# Mutating a helical minibinder against a Clostridium protein

The target was a hypothetical protein from Clostridium, possibly a single domain of it.

Target sequence: MDNQEILEKLFGYKANQYKLLGSETVEDRKYYICALKDEKYYSMILMKNLEERGSDSKLNFILDHERLNDKVMKIADIQVYEKCKGQGSILMKYAINYLCTETDIRIITGFLSQQDADHFERLEHFYKKFGFQVSFAVDMQGNKISGKIKKIIK

Starting binder sequence: MLSSKLIDRIAALEDAFKAEVRKAKKRGGSSEESKKMMKKAKELMQELEELVEEMFGDIPEEEQEKVEGKIERKADKLQVLLFLIRRIR

This is the structural model for those sequences.
């Protein structure tokens, strides 16, 4: 089955909006890693299985509005529906490669909100594994209240 | 203090949200998925407006960073939703 046939099975009439990046097998389920084709202001990487209905694990990027520069993408959202199974790492690996090879993006940024504070250590470890610089803002008691991440990719 | 760039971003997101509302009214009928996304976008827009109003109030400096972080996170989510809504017909 060629890439176009796979995309048509996954997305139907919207298949031409997507690019197939590859596939990964996770716990005996085959996932196709797809990118929404290059949009100047938005990109999405998602994992799709041919037989599953429901929510897909996905990673969303938006142009970073604070940089006055169209070569900086910000991680807007990561949704992983089977946690601790490597799906986040797969999404990030393919996303970085896609941005490096298919776009003129040079920097990936992101924000860690206080809503994620219970997970700041896990998030720091995760992002550092992918070569991000991680920094945190603290309150007067020294508690981490937010974070910023940055990776130069080219 | 809320940066002028973030204020401008929120205004642009509000304009984009209102444009999507107008498109939905003109088309009539919409999918369940589109209705869910529009409802969530409306909720995020309302939450952003409340947070911006909070920033113009008298709040401690250390609380300003937390509120600004909430604004940034919700603005990101709203922007993603608006892009996705444009792709649903």
């Amino acid at each position: 089955m060629d890439n176009q046939e796979i995309l048509e099975k996954l997305f139907g009439y919207k298949a031409n909006q997507y690019k197939l990046l590859g596939s990964e097998t996770v716990e005996d389920r085959k996932y196709y890693i797809c990118a929404l084709k290059d949009e100047k202001y938005y990109s999405m990487i998602l994992m799709k299985n041919l037989e599953e209905r429901g929510s897909d694990s996905k990673l969303n990027f938006i142009l970073d509005h604070e940089r006055l520069n169209d070569k900086v993408m910000k991680i807007a959202d990561i949704q992983v529906y089977e946690k601790c199974k490597g799906q986040g790492s797969i999404l990030m690996k393919y996303a970085i490669n896609y941005l490096c090879t298919e776009t003129d993006i040079r920097i990936i940024t992101g924000f860690l909100s206080q809503q994620d504070a219970d997970h700041f250590e896990r998030l720091e470890h995760f992002y550092k594994k992918f070569g991000f610089q991680v920094s945190f803002a603290v309150d007067m008691q020294g508690n981490k209240i937010s974070g910023k991440i940055k990776k130069i990719i080219k | 203090m809320l940066s002028s760039k973030l204020i401008d971003r929120i205004a642009a997101l509000e304009d984009a949200f209102k444009a999507e509302v107008r498109k939905a009214k003109k088309r009539g009928g919409s999918s369940e998925e589109s209705k869910k996304m529009m409802k969530k976008a409306k909720e995020l827009m309302q939450e952003l407006e409340e947070l911006v109003e909070e920033m113009f109030g008298d709040i401690p400096e250390e609380e300003q960073e937390k509120v600004e972080g909430k604004i940034e996170r919700k603005a990101d989510k709203l922007q993603v939703l608006l892009f996705l809504i444009r792709r649903i017909r």

The 89-residue binder lay against the target mainly through its third helix. The early part of that helix met the target's M140, I145 and Q114, the middle crossed K74 and F111, and the end reached Y42, L36 and E39. All structures and effects described here came from computer prediction rather than measurement.

Each trial mutated the best design so far, called the template. Mutations always refer to the binder.

## Trial 1: K66E, D76N, V80A

K66 rested on the target's Q114 and I145, D76 formed a salt bridge with its K74, and V80 touched its Y42 and N60. The variant underperformed in silico and could not be placed reliably. Losing an ion pair and some nonpolar surface may both have contributed.

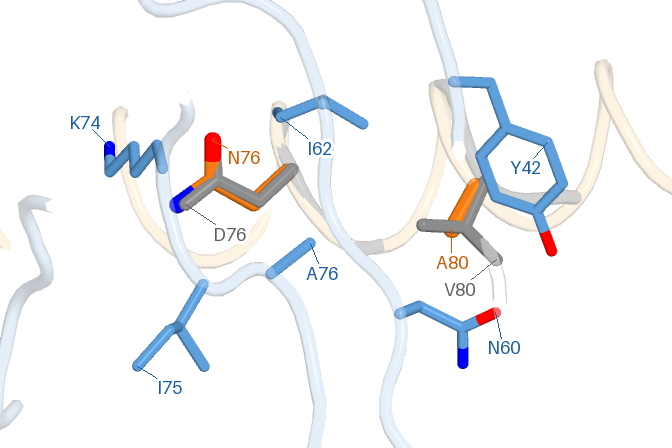
D76N and V80A laid onto the earlier pose near the target's Y42, N60 and K74, with old side chains gray, new ones orange and target residues blue. Throughout, dashed lines are the polar contacts of just the one model drawn; the text counts only contacts that most of the models share.

## Trial 2: K66E, L84F

The same charge reversal beside the target's Q114 and I145 was paired with enlarging L84, which lay against its Y42. The modelled interaction got much weaker, leaving no dependable pose. K66E was common to both setbacks but was never tested alone.

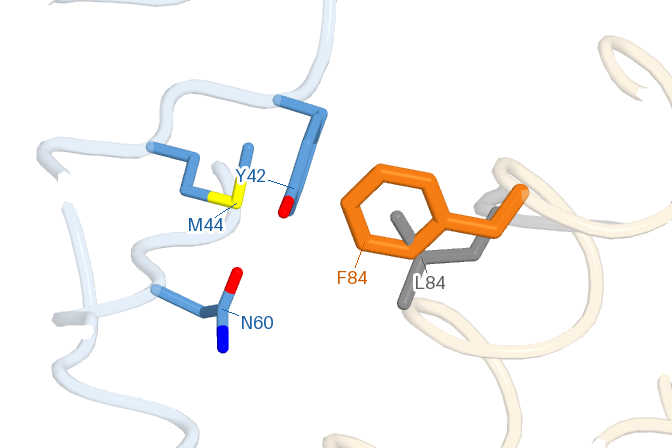
L84F near the target's Y42, M44 and N60.

## Trial 3: G69F, E72R

G69 grazed the target's F111, while E72 touched that ring, paired with the target's K74 and sat near its like-charged E66. The calculation disfavored the pair, and the pose became uncertain. Arginine could have repelled the lysine, or phenylalanine may have lacked room.

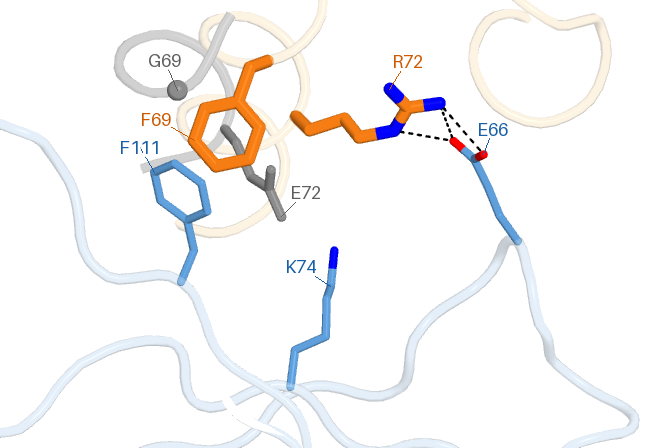
E72R and G69F near the target's E66, K74 and F111.

## Trial 4: E62W, E65Y, V80D

E62 leaned on the target's M140, E65 on its I145, and V80 on its Y42 and N60. These mutations were predicted to be very harmful, and no trustworthy complex emerged. Burying a charge at position 80 was one plausible cost, though the new aromatics could also have interfered.

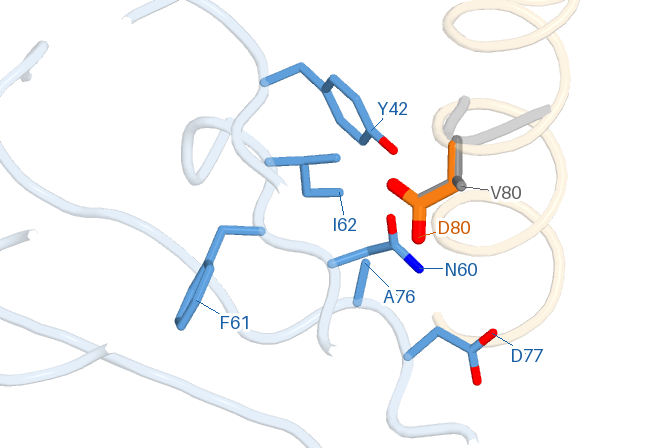
V80D laid onto the earlier pose near the target's Y42, N60 and I62.

## Trial 5: G69A, Q79E, V80F

G69 just reached the target's F111, Q79 touched its I62 and hydrogen-bonded to its H65, and V80 contacted its Y42 and N60. This variant outperformed the template by a wide margin in silico and replaced it.

F80 spread across the target's Y42, S43, M44, N60, F61 and I62, suggesting that valine had underfilled this largely hydrophobic patch. E79 kept the bond to H65 and added one to the target's Y42, while A69 brushed its S113 and S146. The binder's R73 gained a hydrogen bond to the target's F111 backbone, and its E72 lost the salt bridge to K74. No single mutation could be credited.

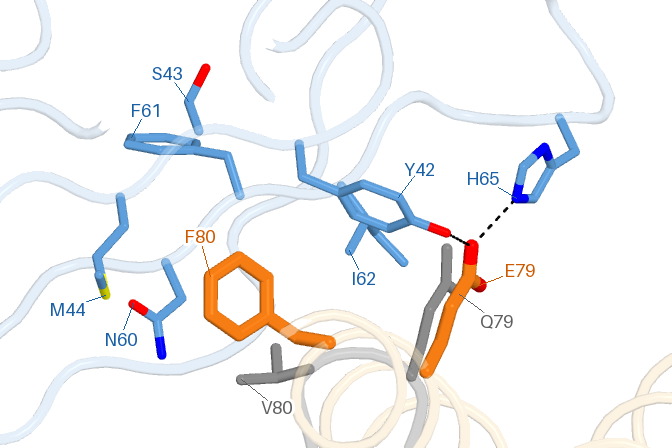
V80F and Q79E among the target's Y42, M44, F61, I62 and H65.

## Trial 6: K25E, K66V, F83I

K25, in the first helix, had no persistent target contact. K66 lay on the target's I145, and F83 on its L36, E39 and Y42. The calculation strongly disfavored the set and gave no reliable pose. Valine and isoleucine are β-branched and may have suited the helix less well, but the cause remained unresolved.

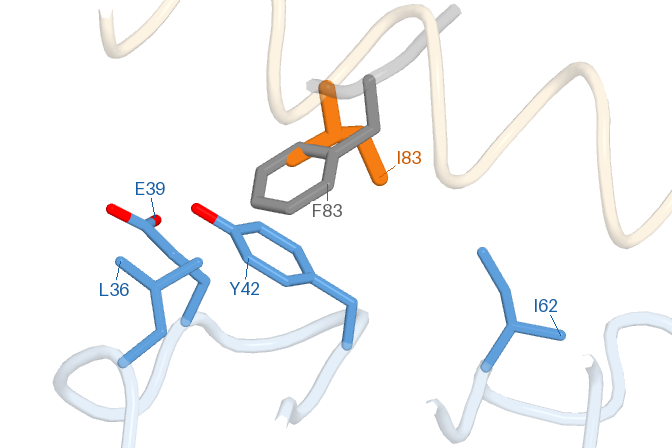
F83I near the target's L36, E39 and Y42.

## Trial 7: E65L, L84E

E65 now only skimmed the target's A137 and S146, and L84 rested on its M44. The modelled interaction got stronger, so both mutations entered the template.

L65 packed against the target's I145, and E84 formed a salt bridge with its K58. Each seemed to suit its neighbor, one pairing hydrophobic side chains and the other opposite charges. The gain came despite the binder's R87 losing its salt bridge to the target's E39.

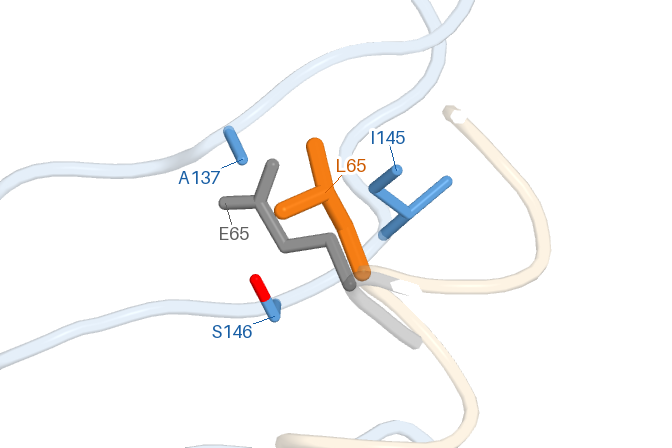
E65L near the target's A137, I145 and S146.

## Trial 8: A69S, R73S, F83I

A69 lightly touched the target's L112, S113 and S146. R73 hydrogen-bonded to the target backbone at A76 and F111 and formed a salt bridge with its D116. F83 covered the target's L36, E39 and Y42. Together the mutations were predicted to be harmful.

S69 gained a hydrogen bond to the target's Q114 backbone, but S73 merely grazed its S113, and I83 kept only its Y42. The salt bridge from the binder's E84 also disappeared. Serine was probably too short to replace arginine's network.

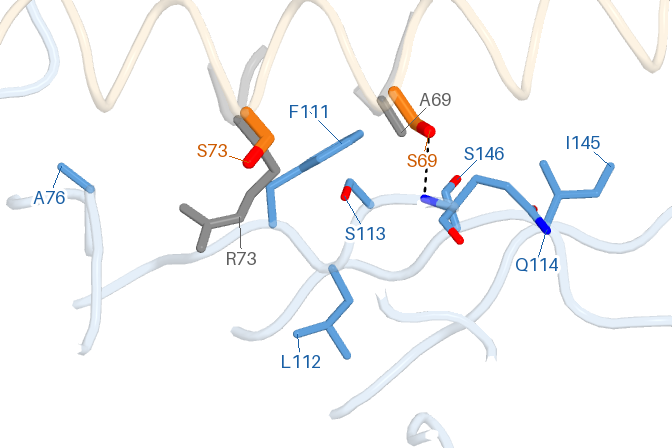
R73S and A69S near the target's A76, F111, S113 and Q114.

## Trial 9: A69T, E72Y, K77A

A69 sat at the fringe of the target's L112, S113 and S146, E72 lay on its F111, and K77 paired with its D77. The variant badly underperformed in silico, with no credible placement. Crowding near F111 or the removal of an ion pair could have been responsible.

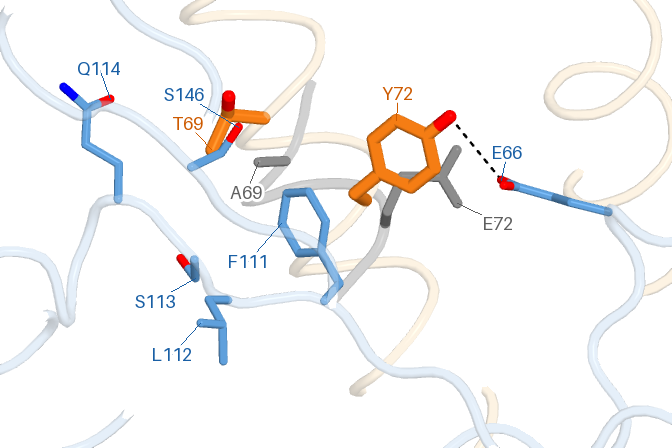
A69T and E72Y near the target's E66, F111 and S113.

## Trial 10: K70Q, F80A, F83I

K70 touched the target's Q115, F80 filled the patch around its Y42, M44 and I62, and F83 lay over its L36, E39 and Y42. The combination was predicted to be harmless but no better, and the template stayed.

Q70 shifted to the target's Q114, A80 retained Y42 and N60, and I83 retained Y42. New packing elsewhere, including the binder's E84 on the target's M44, may have compensated. The contacts did not fully explain why losing both rings cost so little.

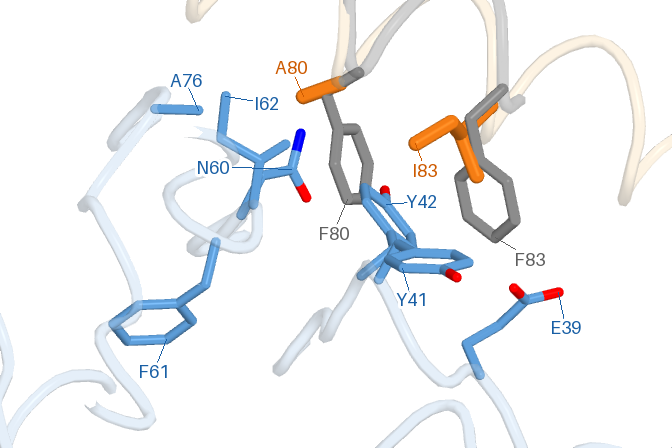
F80A and F83I near the target's E39, Y42, N60 and I62.

## Trial 11: E62K, D76S, F80L

E62 touched the target's D139 and hydrogen-bonded to its M140 backbone, D76 paired with its K74, and F80 occupied the patch beside its Y42. The modelled interaction weakened sharply, and the pose was no longer dependable. Since an even smaller residue had been tolerated at position 80, suspicion fell more on the loss of the acidic side chains.

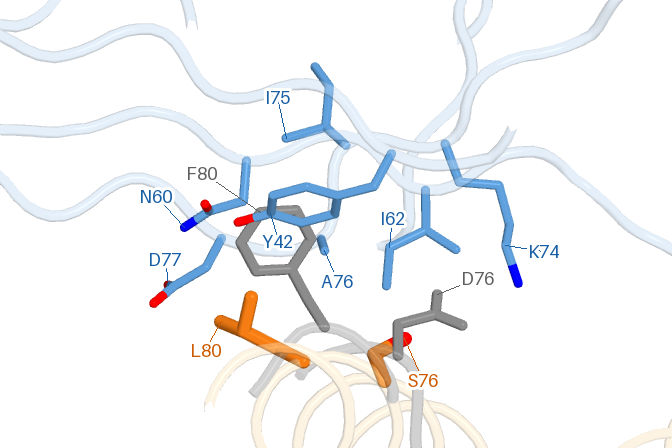
F80L and D76S near the target's Y42, I62 and K74.

## Trial 12: E49K, R87L, I88Q

E49, in the second helix, made no lasting target contact. R87 hydrogen-bonded to the target's Q17 and Y18 and touched its L36, while I88 brushed its K14. The calculation favored this set, which became the template.

L87 stayed on the target's L36 and hydrogen-bonded through its own backbone to the target's K14. K49 remained off the interface, and Q88 still only grazed K14. The binder's E79 recovered a hydrogen bond to the target's Y42 that it had lost in trial 7. A leucine partner may have suited L36 better, though that mutation was not isolated.

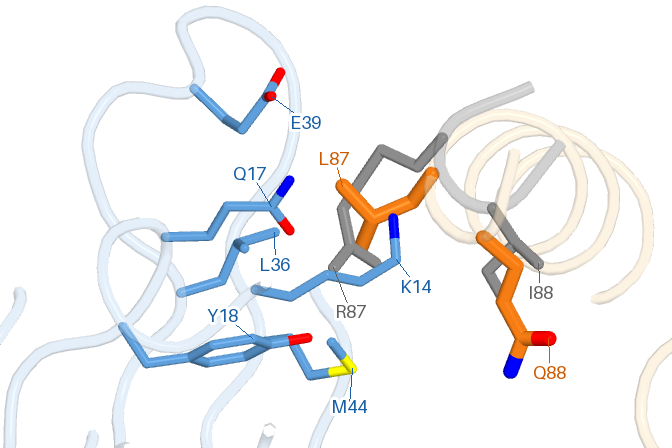
R87L and I88Q near the target's K14, Q17, Y18 and L36.

## Trial 13: V21I, K42E, E68Q

None of these residues, spread over all three helices, touched the target consistently. The modelled interaction was essentially unchanged, and the template was kept. The replacements also stayed clear of the target, which probably explained the result.

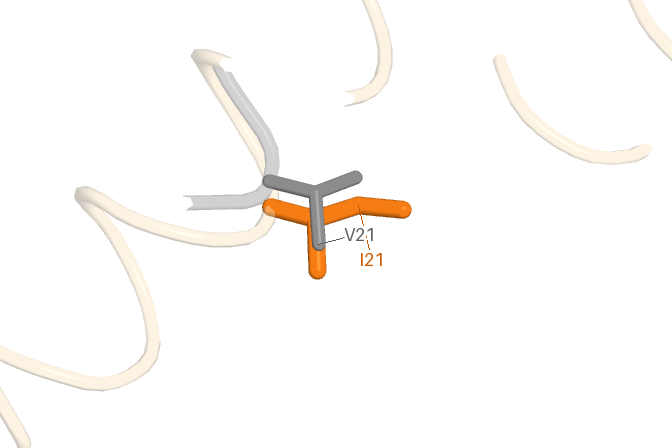
V21I, with no target residue close enough to draw.

## Trial 14: A69S, F80A

A69 skimmed the target's L112, S113 and S146, and F80 spanned its Y42–M44 and N60–I62 stretches. The variant underperformed the template in silico.

S69 settled on the target's S113, while A80 kept only its Y42. The binder's E79 lost its hold on that tyrosine, and its F83 left the target's L36. Removing the ring may have loosened this end of the helix. However, F80A had been tolerated in trial 10, so either context mattered or A69S contributed.

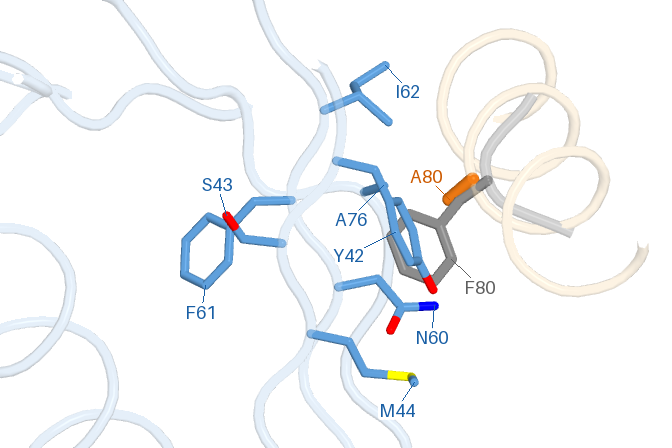
F80A near the target's Y42, M44, F61 and I62.

## Trial 15: R73W, F80Q, F83I

R73 engaged the target's F111 and D116, F80 covered the patch beside its Y42, and F83 touched its L36, E39 and Y42. The calculation heavily disfavored the variant and found no convincing pose. Tryptophan could not form arginine's salt bridge, and glutamine probably matched the hydrophobic patch poorly.

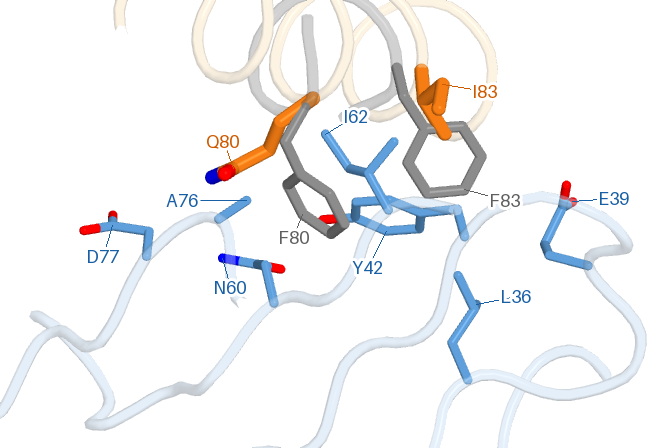
F80Q and F83I near the target's L36, Y42 and I62.

## The resulting design

The best design came from trial 12 and carried E49K, E65L, G69A, Q79E, V80F, L84E, R87L and I88Q. It far outperformed the start in silico, with a confidently predicted interface.

Final binder sequence: MLSSKLIDRIAALEDAFKAEVRKAKKRGGSSEESKKMMKKAKELMQELKELVEEMFGDIPEEEQLKVEAKIERKADKLEFLLFEIRLQR

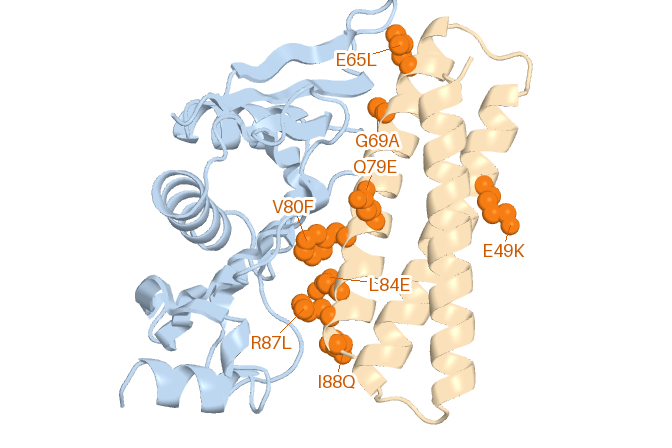
The final complex, with the target pale blue, the binder pale orange and side chains that differ from the start as orange spheres.

## What the target wants

The predictions favored a helix with hydrophobic side chains at both ends of its contact face. L65 and the aliphatic stem of K66 met the target's I145. At the other end, F80 covered the patch around the target's Y42, M44 and I62, while F83 and L87 met its L36. The rings at 80 and 83 were dispensable in one combination, but no variant replacing either improved on its template.

The favored polar residues had specific partners on the target: R73 with D116 and the F111 backbone, D76 with K74, E84 with K58, E79 with Y42, and E62 with the M140 backbone.

The calculations argued against replacing E62, K66, E72, R73 or D76, going larger than alanine at 69, or putting a polar side chain at 80. Because mutations always came in groups, these cautions rest on combinations rather than on individually established effects.